Biochemist: The target is the gene 19 protein of a Mycobacterium phage: MAYATADDVVTLWAKEPEPEVMALIERRLEQVERMIRRRIPDLDARVSSDIFRADLIDIEADAVLRLVRNPEGYLSETDGAYTYQLQADLSQGKLVILDEEWTTLGVNRLSRMSTLVPNIVMPT

The starting minibinder is: SERIREIEKLLRLFKKFIERVKRKAEIVIKEVIRILKESGDLDAVRRVLDQAEKYFRRAERIMNENIRKIKKLL

Here is the predicted structure of the unmutated complex.
Amino acid sequence: MAYATADDVVTLWAKEPEPEVMALIERRLEQVERMIRRRIPDLDARVSSDIFRADLIDIEADAVLRLVRNPEGYLSETDGAYTYQLQADLSQGKLVILDEEWTTLGVNRLSRMSTLVPNIVMPT
Amino acid sequence: SERIREIEKLLRLFKKFIERVKRKAEIVIKEVIRILKESGDLDAVRRVLDQAEKYFRRAERIMNENIRKIKKLL
């Protein structure tokens, strides 16, 4: 069970989809949290901070919402083919957590600029 | 009717969103107060407020989207 729930996603989406789509959202939220736990093994300790917990939930929900926000279908929202496309996107779409979202979670990568600099060997 | 039931569903989602925004504002204020009391680190306060500003700009867009969806059913 992830810290974000399907309710968090549908609230941000402003849409309550079919139960089958809701179930896929839950599965992808669990996958997002596994991605986060791989990089933040002490995640459960960090959620004692209310602001960290709130940011975590938003980031998990947003990662899944990005899968549905740009459906490739040109069909209307009331079309059954639209529901089918949502299921495909949620099942097959690539989950991505943005660099700025990792920074918000306190995953310190070298800045994009500093990764090009620190190990310049200046042989003379 | 079906339209009224759809509007009621959208209003329930909108209400949940408003409560989420209210909770976020409370968390931001509490965090700023904590930083000021514990360290006085104004750069950290700025970072929290910059993130909050980004959140509330998005929250405004979502509120407008909720209203637009409801108006479409009228």

Structural biologist: Every structure and every verdict on binding here comes from a computed prediction, not a measurement.

Biochemist: What's the likely effect of the binder mutations Phe17Gln + Arg20Ser?

Structural biologist: Likely a loss in binding, so the starting design remains the parent. On helix 1, Arg20 gives up salt bridges to target Asp8 and Asp58, and both positions let go of target Leu12. Gln17's new hydrogen bonds to the target backbone apparently don't compensate, though neither mutation can be blamed alone.

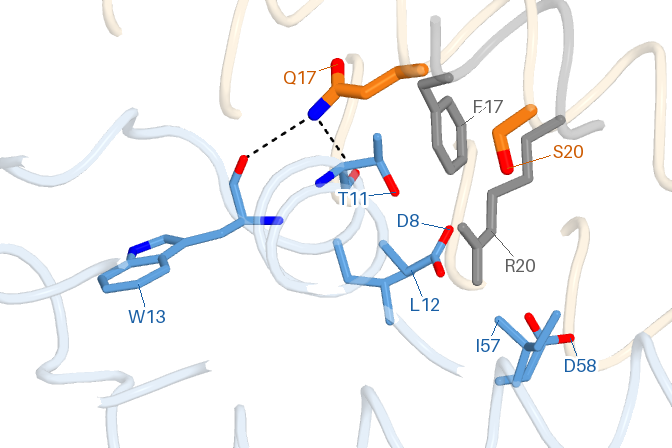
Phe17Gln + Arg20Ser near target Asp8, Thr11, Leu12 and Asp58, with old side chains gray, new ones orange and target residues blue. Here and below, any dashes link polar atoms that lie close in one sampled model; the description keeps to bonds found in a majority of the models.

Biochemist: Good or bad for binding: Ile27Tyr?

Structural biologist: Neither, by prediction, so the parent stands. Ile27, on helix 1, already rests against target Asp50 and Ile51. The larger ring also reaches target Ala54, but that seems to add little.

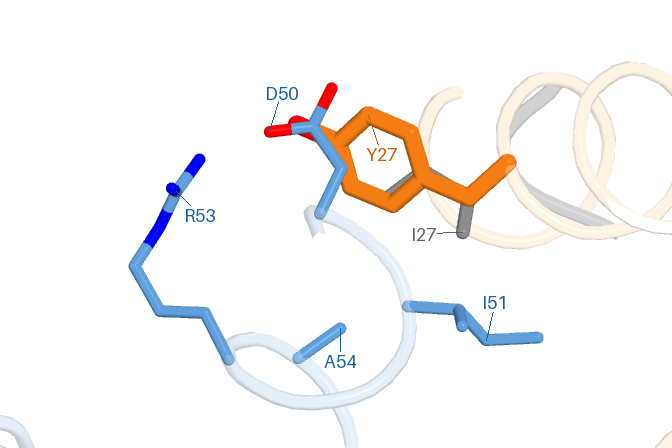
Ile27Tyr beside target Asp50, Ile51 and Ala54.

Biochemist: Does Phe14Leu + Arg58Lys improve or worsen binding?

Structural biologist: It looks neutral in the model and isn't kept. Neither side chain at binder position 14 makes lasting contact with the target. On helix 2, lysine preserves the positive charge at 58 and its salt bridge to target Asp62.

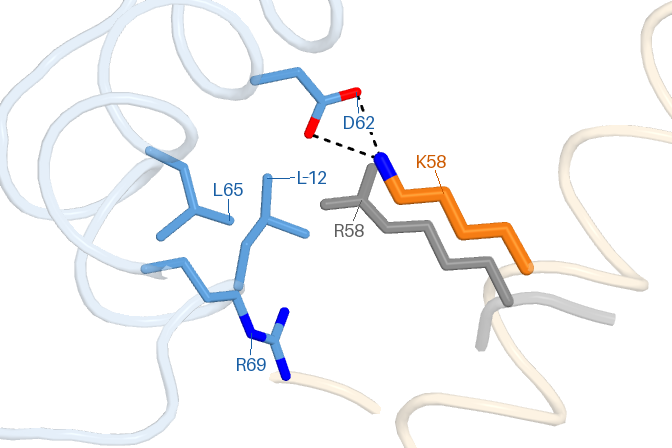
Arg58Lys with target Leu12, Asp62, Leu65 and Arg69.

Biochemist: Does binding rise after Lys24Tyr?

Structural biologist: Yes, predicted binding rises, and this becomes the parent. The helix 1 residue trades salt bridges with target Asp55 and Asp58 for packing against target Ile51 and Ala54. Covering that nonpolar patch with a ring may be worth more than charge pairs that compete with water.

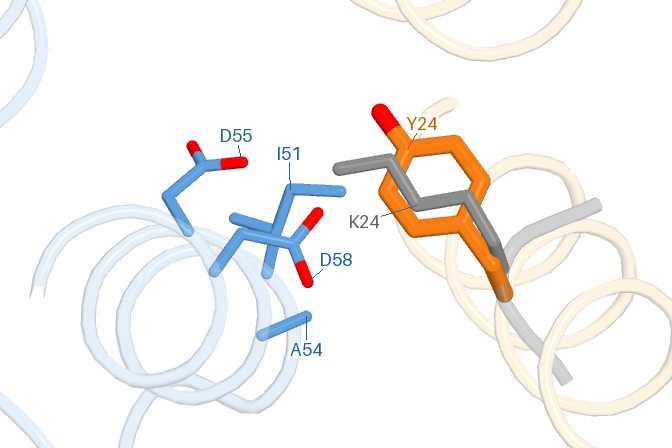
Lys24Tyr among target Ile51, Ala54, Asp55 and Asp58.

Biochemist: Is it correct that Ile27Tyr outperforms this new parent?

Structural biologist: No, predicted performance is on par, so Ile27 stays. Tyr27 keeps target Asp50 and exchanges Ile51 for Ala54. In both backgrounds, extra bulk here brings no clear benefit.

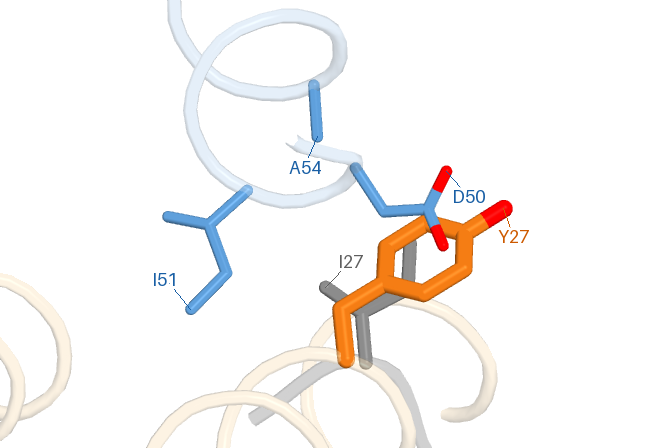
Ile27Tyr next to target Asp50, Ile51 and Ala54.

Biochemist: Does Tyr24Ile push affinity up or down?

Structural biologist: Far down, the prediction says, so Tyr24 stays. Isoleucine still touches target Ala54 but misses Ile51, while binder Lys16 and Arg20 lose their salt bridges to target Asp7 and Asp8. A short, branched side chain may seat the helix differently, with effects a turn or two away.

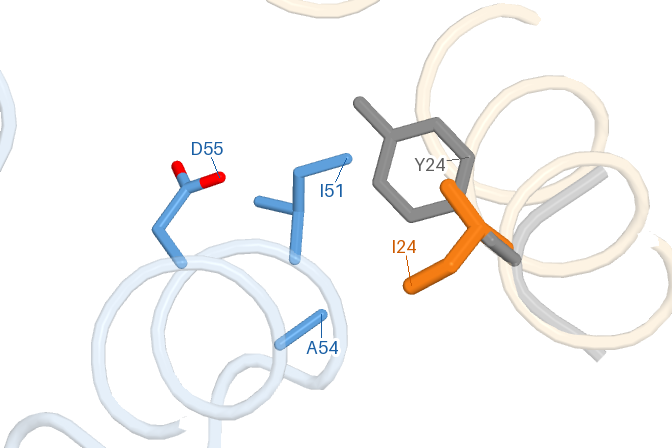
Tyr24Ile facing target Ile51, Ala54 and Asp55.

Biochemist: What's the likely effect of Arg58Lys alone?

Structural biologist: Likely a gain in binding, and it is carried forward. In this parent, Arg58 lies against target Leu12 and pairs with Asp62; lysine leaves Leu12 and bridges both Asp58 and Asp62 of the target. That may suit the acidic patch, but the same mutation is neutral alongside Phe14Leu in the starting design, so context seems to matter.

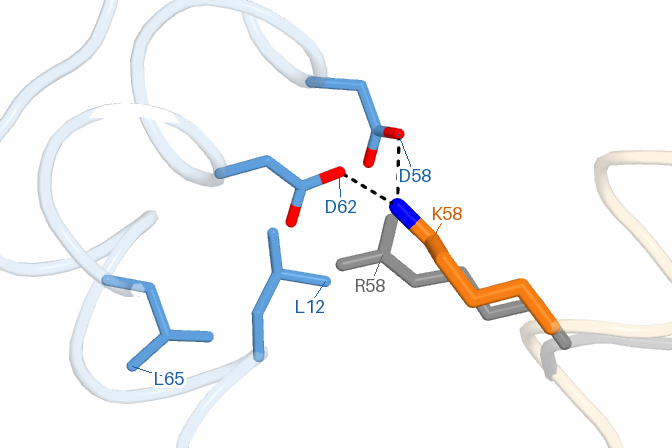
Arg58Lys near target Leu12, Asp58 and Asp62.

Biochemist: Is Tyr24Arg good or bad for binding?

Structural biologist: Neither, as modelled, and the parent keeps tyrosine. Arginine holds on to target Ala54 and adds salt bridges to Asp55 and Asp58, while binder Lys58 loses its own to Asp58. Since lysine and isoleucine both trail tyrosine, this position may favor a long side chain with a flat end, charged or not.

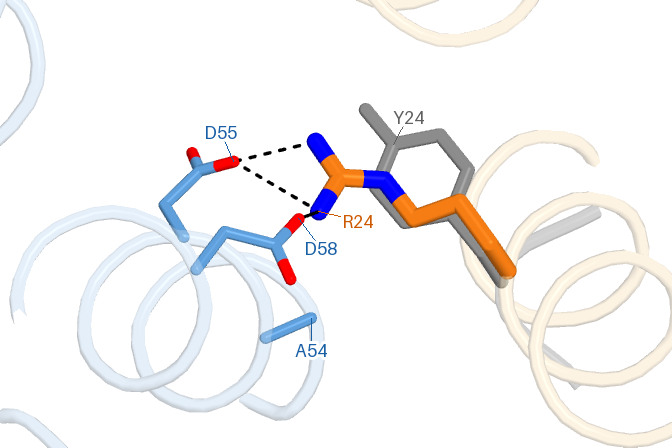
Tyr24Arg with target Ala54, Asp55 and Asp58.

Biochemist: Can you tell me whether Asn66Tyr improves or worsens binding?

Structural biologist: It improves predicted binding and joins the parent. Asn66, on helix 2, only grazes target Ala14. Tyrosine settles against that alanine and hydrogen-bonds to the backbone of target Thr11, while binder Ile62 picks up target Leu12. The gain plausibly comes from pairing a packing ring with a hydroxyl that reaches the backbone.

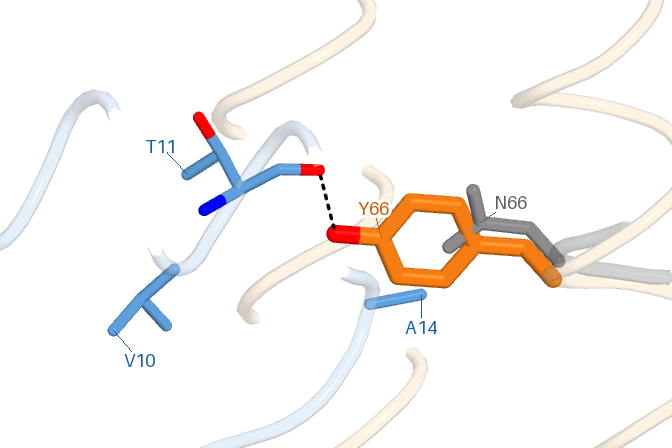
Asn66Tyr beside target Val10, Thr11 and Ala14.

Biochemist: Does binding rise with the step to Ile29Val?

Structural biologist: No, computed binding stays flat, and the parent is unchanged. Neither side chain engages the target from this helix 1 position. Binder Lys30 gains a salt bridge to target Asp50, while binder Arg47 approaches the like-charged target Arg109, with no evident net effect.

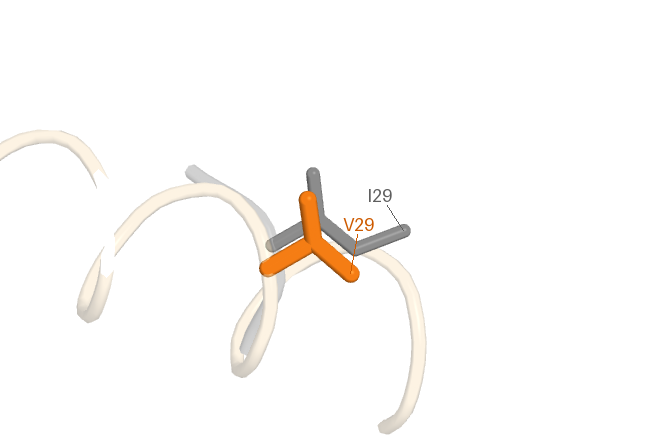
Ile29Val, with no target residue close enough to draw.

Biochemist: Would it be correct to say Lys16Leu outperforms the parent?

Structural biologist: No, the two are predicted to be level, so Lys16 stays. Leucine gives up a salt bridge to target Asp7 and most of the contact with Thr11. That helix 1 bridge may be dispensable, or offset by new contacts such as binder Arg12 pairing with target Glu16.

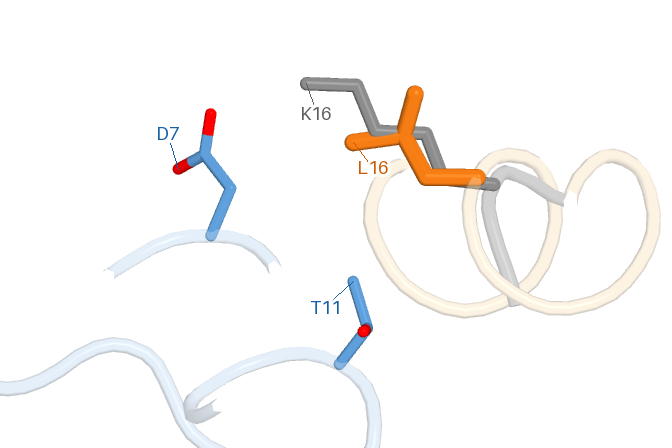
Lys16Leu near target Asp7 and Thr11.

Biochemist: Which way does Phe17Ile + Arg68Leu push affinity?

Structural biologist: Down, in the prediction, so both are dropped. Position 17 shifts from target Leu12 to Thr11, and binder Lys69 loses a hydrogen bond to the backbone of target Trp13. Position 68 has no stable contact before or after. Losing the ring is the likelier cause, but this step doesn't isolate it.

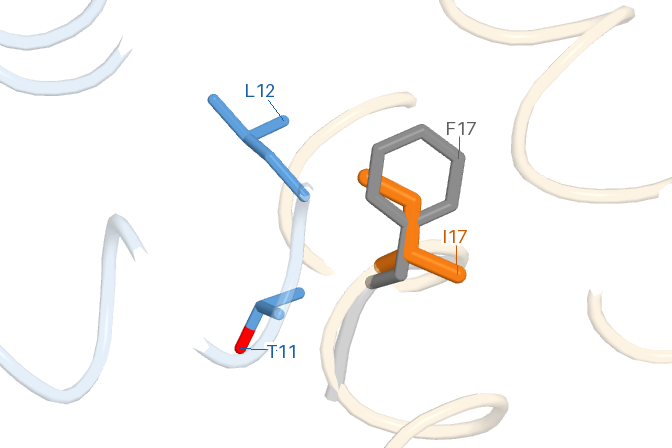
Phe17Ile beside target Thr11 and Leu12.

Biochemist: What is Lys58Asn likely to do?

Structural biologist: Likely no real change in binding, and Lys58 remains. Asparagine forfeits the salt bridges to target Asp58 and Asp62, although binder Lys30 gains one to target Asp50. The lost bridges therefore look nonessential, and they can't fully explain the earlier gain from lysine.

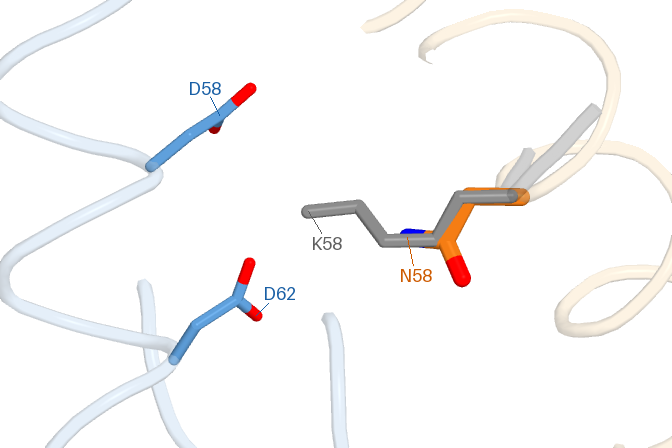
Lys58Asn with target Asp58 and Asp62.

Biochemist: Good or bad: Glu38Asn + Met63Tyr?

Structural biologist: Slightly good for predicted binding, so both enter the parent. Neither position 38 on helix 1 nor 63 on helix 2 holds a contact with the target, before or after, and binder Phe17 slips off target Leu12. The contacts don't explain this small gain, and neither mutation can take the credit.

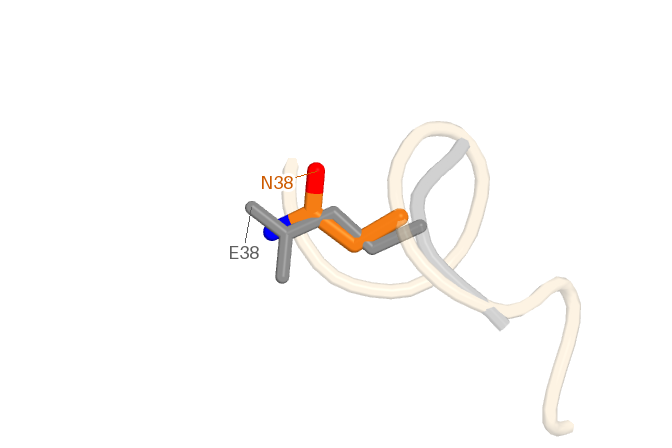
Glu38Asn, with no target residue near enough to show.

Biochemist: Does Phe17His + Tyr24Met improve or worsen binding?

Structural biologist: It is expected to worsen it, so the parent stands. The more polar His17 only brushes target Thr11, where phenylalanine packs, and Met24 keeps target Ala54 but loses Ile51. Binder Arg20 also stops packing against target Asp8 and Leu12. Thinner nonpolar contact at either mutated site could be responsible.

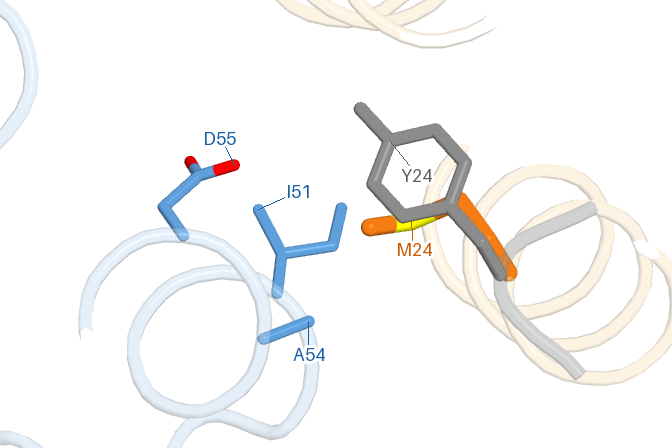
Tyr24Met facing target Ile51, Ala54 and Asp55.

Biochemist: Which design comes out best overall?

Structural biologist: The one carrying Lys24Tyr + Glu38Asn + Arg58Lys + Met63Tyr + Asn66Tyr. It is predicted to bind far better than the start, with a confidently modelled interface: SERIREIEKLLRLFKKFIERVKRYAEIVIKEVIRILKNSGDLDAVRRVLDQAEKYFRKAERIYNEYIRKIKKLL

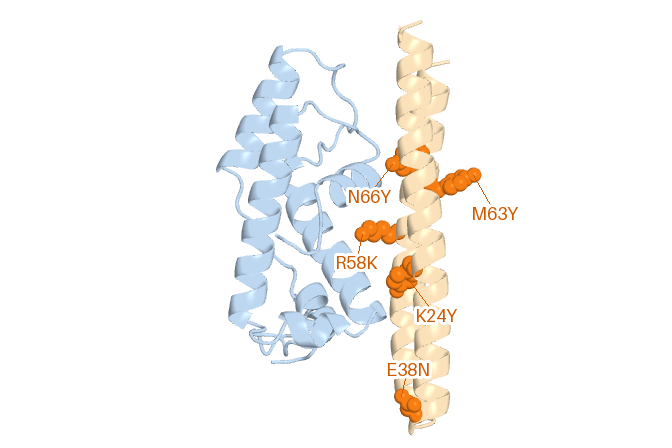
The final complex, with the target pale blue, the binder pale orange and side chains that differ from the start as orange spheres.

Biochemist: So what does this target want from a binder?

Structural biologist: The predictions favor large side chains on two target patches. At Ile51 and Ala54, binder position 24 does well with tyrosine, or about equally with arginine, and isoleucine suffices at 27. Along target Thr11 to Ala14, they favor binder Tyr66 for packing and a backbone hydrogen bond, accompanied by nonpolar Phe17 and Ile62 and by Lys69's bonds to the backbone.

Positive binder residues Lys16, Arg20, Lys30 and Lys58 meet the target's aspartates, though Lys16 and Lys58 can each be replaced at little predicted cost. Above all, the predictions argue against short, branched isoleucine at 24. They also suggest keeping Phe17 and Arg20, although the losses at those positions all come from paired mutations.